Student: Here are the two sequences.

The target, an RNA pseudouridine synthase from Treponema, or possibly one domain of it: MPISRIEVIREASKDSPFLIIKKPRGTASAPFFEGEKNCAVTLAASLFPELQNVKGKKPCEYGLIHRLDTQASGLLLIAATDEAYAFFFEAQKKGDFIKIYRALCSDDEGNAARLGGFPKPVSVRPLKAGDEFSASSYFRAYGKGRKSVRPVTENSNEAALKKKGSALYTTHIKIAERTAEGIIAQCSIAKGFRHQVRCHLAWNGLPVVGDELYNAGFGGEALEFECVALEFTNPVTGERVRVSTDFV

The starting minibinder, 65 residues long: DEDDEDDEGYITKAQIEELEELFKENGMKLYLDEEDVFRITEPMNFEQFYAKAKAFIKKKKAAQQ

Computed backbone of the complex, before any changes:
Amino acid sequence: MPISRIEVIREASKDSPFLIIKKPRGTASAPFFEGEKNCAVTLAASLFPELQNVKGKKPCEYGLIHRLDTQASGLLLIAATDEAYAFFFEAQKKGDFIKIYRALCSDDEGNAARLGGFPKPVSVRPLKAGDEFSASSYFRAYGKGRKSVRPVTENSNEAALKKKGSALYTTHIKIAERTAEGIIAQCSIAKGFRHQVRCHLAWNGLPVVGDELYNAGFGGEALEFECVALEFTNPVTGERVRVSTDFV
Amino acid sequence: DEDDEDDEGYITKAQIEELEELFKENGMKLYLDEEDVFRITEPMNFEQFYAKAKAFIKKKKAAQQ
């Protein structure tokens, strides 16, 4: 079996007390318990042992600032000091840490209806290159084994409303391009929830290609979903930083 | 609309409390956030996770001796 690998995009330094890595599909971002191997943050800590000194909110995650879904790929931000961790934690709460995703989507207006459990979509069709909209919702666990989530809005039924979480999440969606293979969407979020972007896209007839949980037309492809850019303020220099996978 | 009729594999509040008590009884703290409940059900069920937690506790205590 191939060993899980991460790619180092930017090493930490005195003036940039953070590491940026690219996580491959199939690798979990974080362990559940300290010392578990083959998660993105633990692989990073084996390359840069000093990362283990960052205590973060959860000791086993060291300085990990955010997580990606296991089958998603892309950029992760890891604080290299306790001070940087605290800064990024607050930045995330204030909406100053932005994550940008690229998804190849099916154009399937009926997707949410076939999956069930979704409120009315917010998008207006037809969708054209350059179009932008925002999807906002609470979330609830859904489906067998509660492996998926569903958006909850004020128009959801009473059962859904009783099960909603406490926070509202917003995904900004731009239709970047229509191709023969599908619609390329660029999505951005500040505060994130598990499966948020995948779910919000599926809700609006843009299920991600390769998404076993949220694409009713799933045919066994790999998930075409990547965190392609991060935007945040450097806690030492005060400069606004943007890192993108274009650079790989 | 469907409700959550089949909770097989779902981690309940009572089960989270059981895990927290297991850690507390061993002088340890369980670090699970709101999102972790969903992450657990993706790869395993509660029984499997509980066994994993016990193995971790046993390993940690052995390292202290």
């Amino acid at each position: 079996m191939p060993i899980s690998r991460i790619e180092v995009i930017r090493e930490a330094s005195k003036d940039s007390p953070f590491l940026i890595i690219k996580k491959p599909r199939g690798t979990a971002s974080a362990p559940f318990f300290e010392g578990e191997k083959n998660c993105a943050v633990t692989l990073a800590a084996s390359l840069f042992p000093e990362l283990q000194n960052v205590k973060g909110k959860k000791p086993c995650e060291y300085g990990l600032i955010h997580r990606l879904d296991t089958q998603a790929s892309g950029l992760l931000l890891i604080a290299a000091t306790d001070e940087a961790y605290a800064f990024f934690f607050e930045a995330q709460k204030k909406g100053d840490f932005i994550k940008i995703y690229r998804a190849l989507c099916s154009d399937d207006e009926g997707n949410a209806a076939r999956l069930g459990g979704f409120p009315k979509p917010v998008s207006v069709r037809p969708l054209k290159a350059g179009d932008e909209f925002s999807a906002s919702s609470y979330f609830r666990a859904y489906g067998k084994g509660r492996k998926s989530v569903r958006p909850v809005t004020e128009n959801s039924n009473e059962a859904a409303l009783k099960k909603k979480g406490s926070a509202l999440y917003t995904t900004h969606i731009k239709i970047a391009e229509r191709t023969a293979e599908g619609i390329i969407a660029q999505c951005s979020i500040a505060k994130g929830f598990r499966h948020q972007v995948r779910c919000h896209l599926a809700w609006n007839g843009l299920p991600v290609v390769g998404d076993e949980l949220y694409n009713a037309g799933f045919g066994g492809e790999a998930l075409e979903f990547e965190c392609v850019a991060l935007e945040f303020t450097n806690p030492v220099t005060g400069e606004r930083v943007r890192v993108s996978t274009d650079f790989v | 609309d469907e409700d959550d009729e089949d909770d097989e594999g779902y981690i309940t509040k009572a089960q989270i409390e059981e895990l927290e008590e297991l850690f507390k009884e061993n002088g340890m703290k369980l670090y699970l956030d709101e999102e972790d409940v969903f992450r657990i059900t993706e790869p395993m069920n509660f029984e499997q996770f509980y066994a994993k937690a016990k193995a971790f506790i046993k390993k940690k205590k052995a390292a202290q001796q």

What is the site like?

Tutor: It is mostly loops. The target presents an aromatic patch at Phe32 and Phe33, basic side chains at Lys58, Arg67 and Arg194, and a stretch from Ala141 to Lys147 with Lys163 nearby. All structures and outcomes here are computed predictions, not measurements. Each trial swaps binder residues in the parent sequence, meaning the best design so far.

Student: Is F38Y affinity-enhancing, affinity-reducing or neutral?

Tutor: Affinity-enhancing, in the prediction, so it enters the parent sequence. In the binder's third helix, Tyr38 packs against the target's Ala141, Phe193 and Arg194 as Phe38 did, though without the backbone hydrogen bond to Arg194. The binder's Glu34 gains a hydrogen bond to the target's Ser166. A hydroxyl may suit these partly polar surroundings, but the contacts give no clear reason.

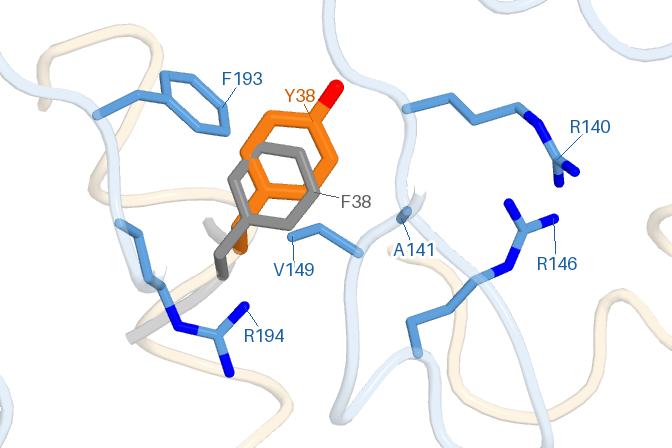
F38Y beside the target's Ala141, Phe193 and Arg194, with the old side chain gray, the new one orange and target residues blue. These views use one predicted model apiece and draw its polar contacts as dashes; the text goes by what most predictions agree on, which may be fewer bonds.

Student: With E2Q+R39Q+E42D, is binding tightened or loosened?

Tutor: Loosened, by the look of the prediction. The binder's Arg39 hydrogen-bonds to the backbone of the target's Ala30 and lies against Phe32 and Arg67, whereas glutamine keeps only Phe32. The shorter Asp42 trades a salt bridge with the target's Arg194 for contact with Lys147. Position 2 has no lasting contact either way. Lost reach at 39 or 42 could be responsible.

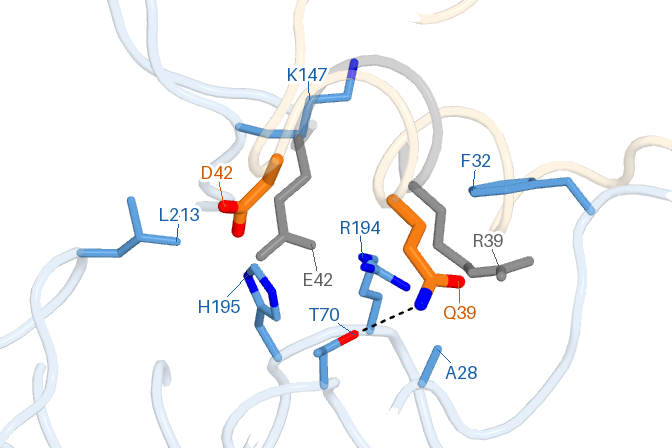
R39Q and E42D near the target's Phe32, Lys147 and Arg194.

Student: Is Y31D predicted to improve on the parent sequence?

Tutor: No, it is a step backward. Tyr31, in a binder loop, rests on the target's Pro59, and with aspartate the binder has no reliable placement. This parent may need that ring-against-ring contact, though there are no new contacts to check.

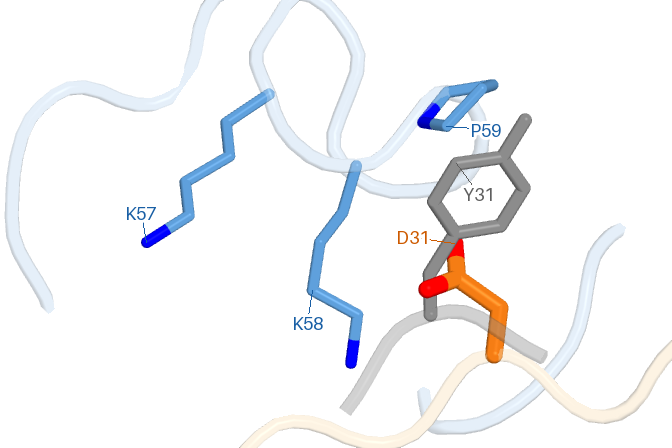
Y31D by the target's Lys58 and Pro59.

Student: Does Y10R+R39Y+Y50K retain, exceed or fall short of the parent's binding?

Tutor: It is predicted to fall short. Arg10 still touches the target's Arg146, as the binder's tyrosine did, but now puts like charges together. Tyr39 packs against the target's Phe32, Arg67 and Arg194 without the hydrogen bond to Ala30. Position 50 stays out of the interface. Either the repulsion or the missing bond might cost affinity.

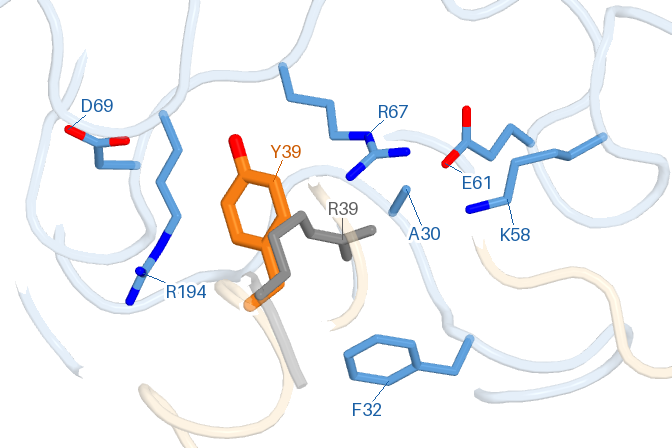
R39Y among the target's Ala30, Phe32, Arg67 and Arg194.

Student: For binding, is F49H an upgrade or a downgrade?

Tutor: A large predicted downgrade. Phe49, in the binder's fourth helix, packs against the target's Phe32 and Phe33, and the histidine variant finds no dependable pose. A smaller, more polar ring probably serves this greasy patch poorly.

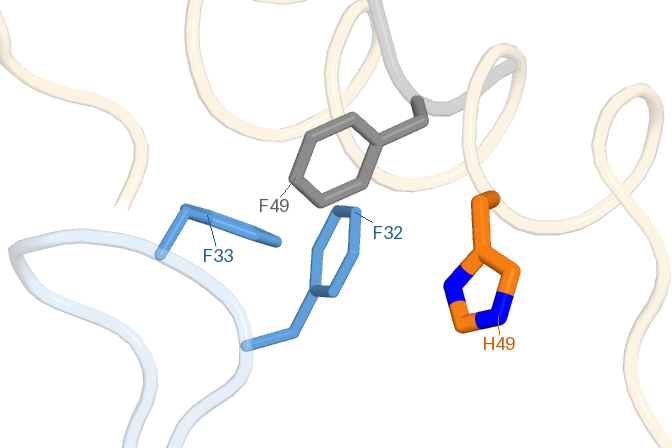
F49H next to the target's Phe32 and Phe33.

Student: How would you categorise Y10R+F23Y+K52F?

Tutor: As strongly affinity-reducing in the model, with the binder's position left uncertain. Arginine again replaces the tyrosine beside the target's Arg146. The binder's Phe23, which touches the target's Phe33, acquires a hydroxyl. Its Lys52, which also touches Phe33, loses the charge that pairs with the target's Glu36. Any of these could contribute.

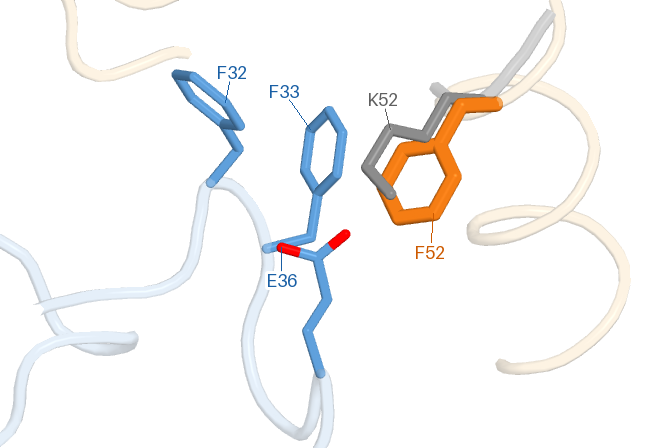
K52F near the target's Phe33 and Glu36, with the variant laid onto the earlier design's pose.

Student: Does D7N+P43E+M44E tighten or loosen binding?

Tutor: It appears to tighten it in the model, and all three swaps are kept. The binder's Pro43 has no regular partner, while Glu43 packs against the target's Thr70 and hydrogen-bonds to it. Asn7 gives up salt bridges with the target's Arg146 and Lys163 and only grazes Arg146. Position 44 merely brushes the target's Phe32, before and after. The Thr70 bond is an attractive explanation, but nothing isolates it.

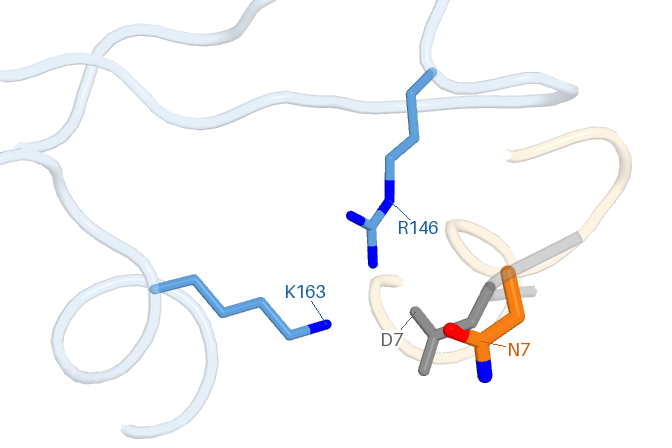
D7N near the target's Arg146 and Lys163.

Student: Should we expect A53L to be an improvement?

Tutor: Yes, a predicted improvement, and it is carried forward. Both residues touch the target's Phe33 from the binder's fourth helix, but leucine offers more nonpolar surface and probably fills the space better. Nearby, the binder's Leu32 gains contact with the target's Phe32 and its Phe56 with Gly35, while its Phe49 lets go of Phe33.

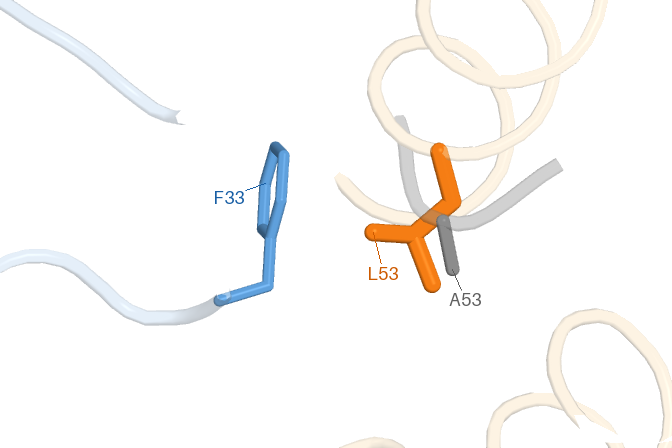
A53L against the target's Phe33.

Student: Does D1S+F23R+E43D match, beat or trail the parent sequence?

Tutor: It trails far behind in predicted binding. The binder's Phe23 packs against the target's Phe33, and arginine loses that contact. Asp43 keeps the hydrogen bond to the target's Thr70, and position 1 holds on to nothing in either form. That makes replacing a hydrophobic ring with a charge at 23 the main suspect, without proving it.

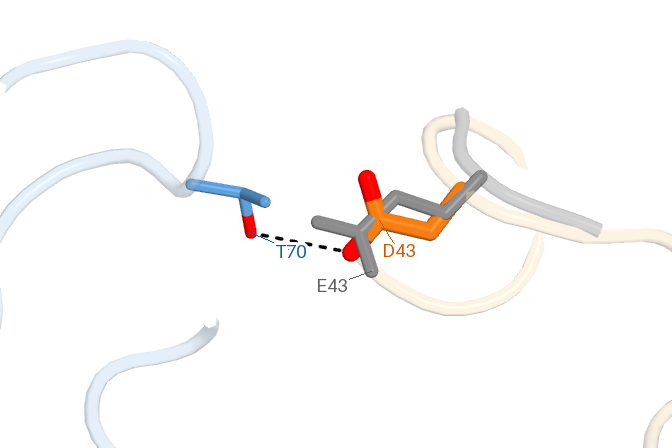
E43D beside the target's Thr70.

Student: Is Y10R alone an upgrade or a downgrade?

Tutor: A downgrade, as modelled. The binder's Tyr10 lies against the target's Gly145 and Arg146. Arginine loses that packing and brings its positive charge close to Arg146. This suggests it also contributed to the setbacks in the earlier combinations.

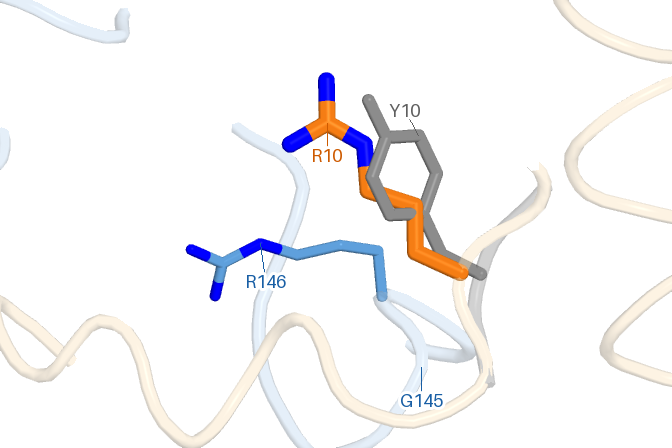
Y10R by the target's Gly145 and Arg146.

Student: Which category fits D3S+D6G+F23L?

Tutor: Affinity-reducing, by prediction. In the binder's first helix, Ser3 loses aspartate's salt bridge with the target's Arg140. Gly6 still makes backbone hydrogen bonds, now with the target's Gly145 and Arg146 instead of Gly143 and Gly145, but no longer packs against Lys144. Leu23 fails to keep phenylalanine's contact with the target's Phe33. Each swap removes something, so the cause is unresolved.

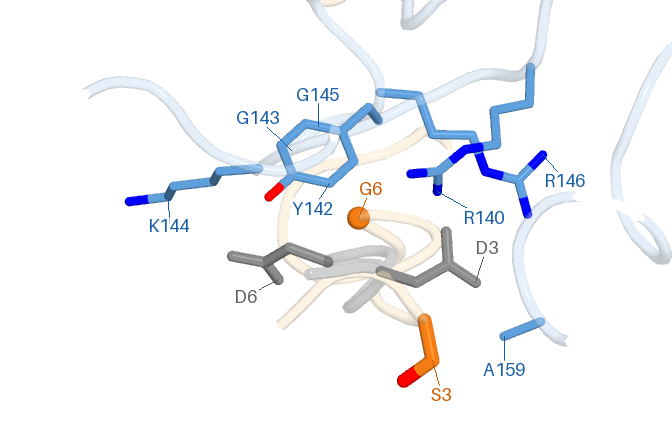
D6G and D3S near the target's Arg140 and Gly143 to Arg146.

Student: With N7I+D36P+F49W, is binding tighter or looser?

Tutor: Much looser, the prediction suggests, and no trustworthy pose emerges. Isoleucine cannot make the side-chain hydrogen bond that asparagine can offer the target's Arg146. Proline removes the binder's Asp36, which pairs with the target's Lys58 and Arg67, and may distort the third helix. Tryptophan could crowd the target's Phe32. These effects cannot be separated.

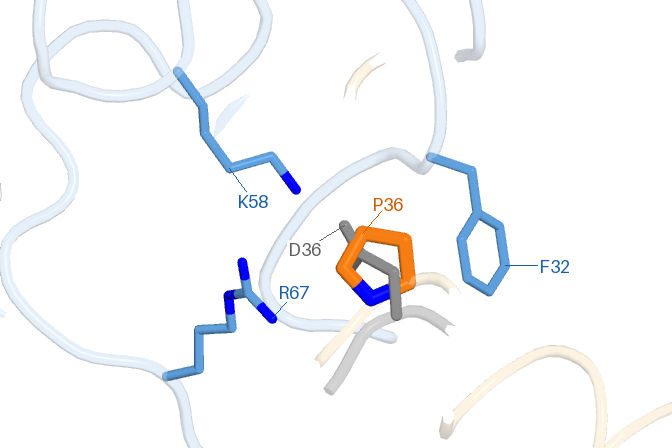
D36P near the target's Phe32, Lys58 and Arg67, with the variant laid onto the earlier design's pose.

Student: Is L53I expected to improve on the parent sequence?

Tutor: No, it is a predicted step backward. Isoleucine still touches the target's Phe33, so that contact alone doesn't explain it. Branching close to the backbone may fit the ring, or the binder's helix, less well than leucine does.

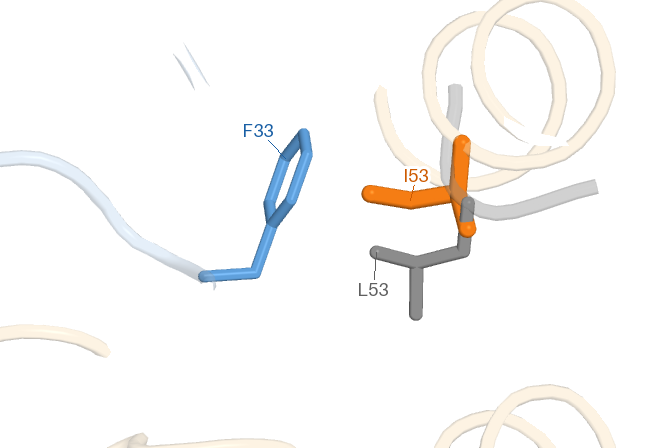
L53I against the target's Phe33.

Student: Does D3E retain, exceed or fall short of the parent's binding?

Tutor: It retains the predicted binding, and the parent stays as it is. Either acid forms a salt bridge with the target's Arg140, while the packing shifts from Ala159 to Tyr142. This end of the binder seems to tolerate the extra length.

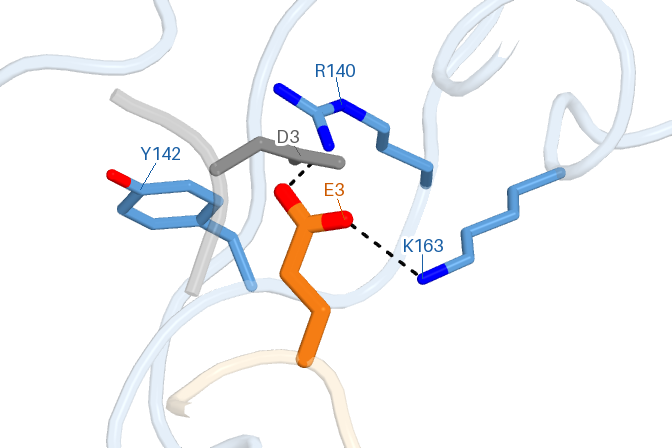
D3E near the target's Arg140 and Tyr142, with the old binder laid onto the new pose.

Student: Is K52R an upgrade or a downgrade?

Tutor: Neither; it is a sideways move in the model, and is not adopted here. Lysine and arginine both form a salt bridge with the target's Glu36, so the charge presumably matters more than the group carrying it.

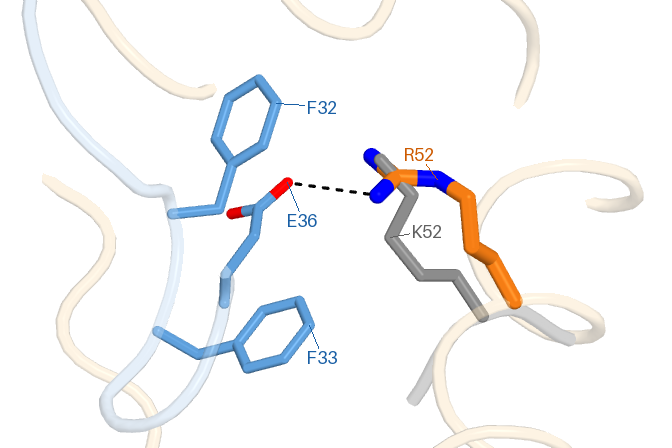
K52R beside the target's Glu36 and Phe33.

Student: How do you classify E35K+E42Q+L53K?

Tutor: As sharply affinity-reducing by prediction, with no convincing placement of the binder. Lys35 reverses a charge that pairs with the target's Arg67. Gln42 neutralises the glutamate that hydrogen-bonds to the target's His195, and Lys53 puts a charge where leucine meets the target's Phe33. The two lysines look the most disruptive, though neither is tried alone.

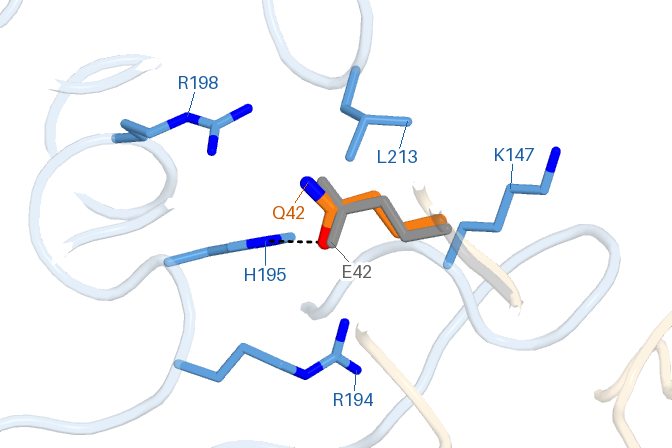
E42Q near the target's Arg194 and His195.

Student: Does D6L+Y31D+K52R tighten or loosen binding?

Tutor: It tightens predicted binding, and all three swaps join the parent sequence. The binder's Asp6 touches the target's Lys144 and bonds to the backbone of Gly143 and Gly145. Leu6 instead nestles against Ala141, Tyr142, Arg146 and Lys163, with a backbone hydrogen bond to Arg146, while the binder's Glu5 takes over at Gly143 to Gly145. Asp31 loses the target's Pro59 but keeps a backbone hydrogen bond to Lys58. Arg52 still pairs with the target's Glu36.

Alone, K52R is neutral and Y31D sets back an earlier parent. Leucine's new packing is therefore the likeliest cause, though it is not isolated, and the need for Tyr31 seems to depend on context.

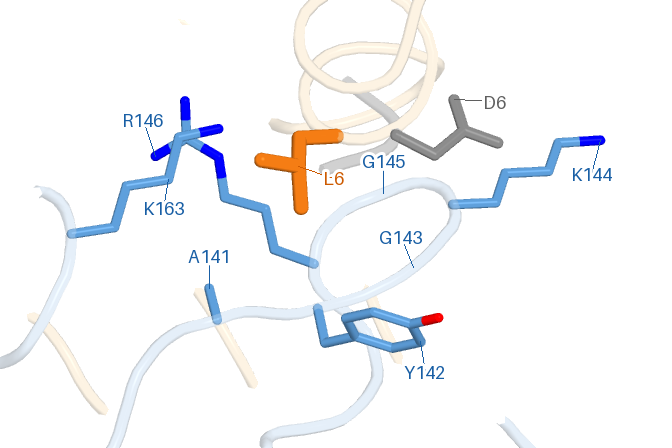
D6L among the target's Ala141, Tyr142, Arg146 and Lys163.

Student: Is Y10V predicted to be an improvement?

Tutor: No, it is roughly equal, so tyrosine stays. Valine keeps the packing against the target's Gly145 and Arg146, although contacts shift along the binder's first helix. The ring appears dispensable, and arginine's trouble here is more likely its charge.

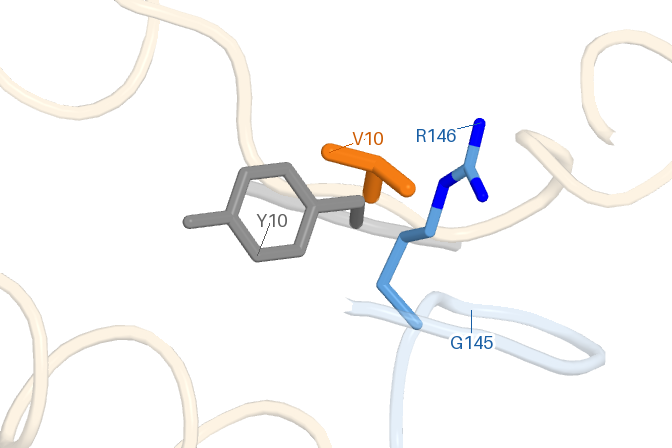
Y10V by the target's Gly145 and Arg146.

Student: Which design is best overall?

Tutor: The one carrying D6L+D7N+Y31D+F38Y+P43E+M44E+K52R+A53L. It is predicted to bind far better than the start, with a confidently modelled interface.

Its sequence is: DEDDELNEGYITKAQIEELEELFKENGMKLDLDEEDVYRITEEENFEQFYARLKAFIKKKKAAQQ

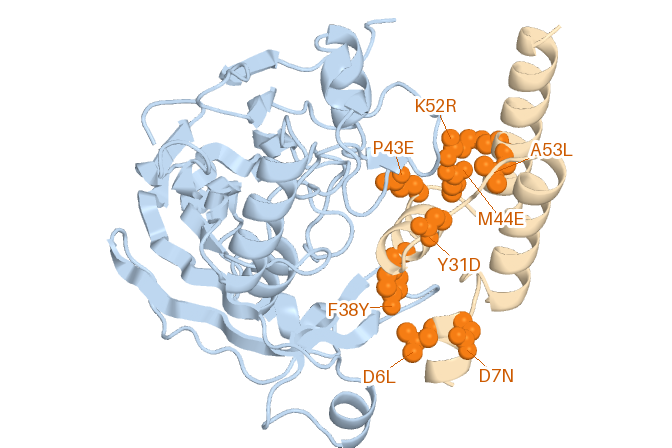
The whole final complex, with the target pale blue, the binder pale orange and side chains that differ from the start as orange spheres.

Student: What does this target want from a binder?

Tutor: The predictions favor hydrophobic cover for the target's Phe32 and Phe33, notably from the binder's Phe23, Phe49 and Leu53, supported by Leu30, Leu32, Ile40 and Phe56. They favor acids at binder positions 33, 35 and 36, facing the target's Lys58 and Arg67, and either lysine or arginine at 52 for the target's Glu36.

In the binder's third helix, the preferred design has Tyr38 against the target's Arg194, Arg39 reaching the backbone of Ala30, and Glu42 and Glu43 hydrogen-bonding to His195 and Thr70. Along the target's Ala141 to Arg146, it uses backbone hydrogen bonds, leucine at binder position 6 and an uncharged packing residue at 10. Several of these preferences rest only on combined swaps.

The clearest things to avoid, going by single swaps, are arginine at binder position 10, histidine at 49 and isoleucine at 53. The combinations also caution against positive charges at 23, 35 or 53, proline at 36, and giving up Arg39.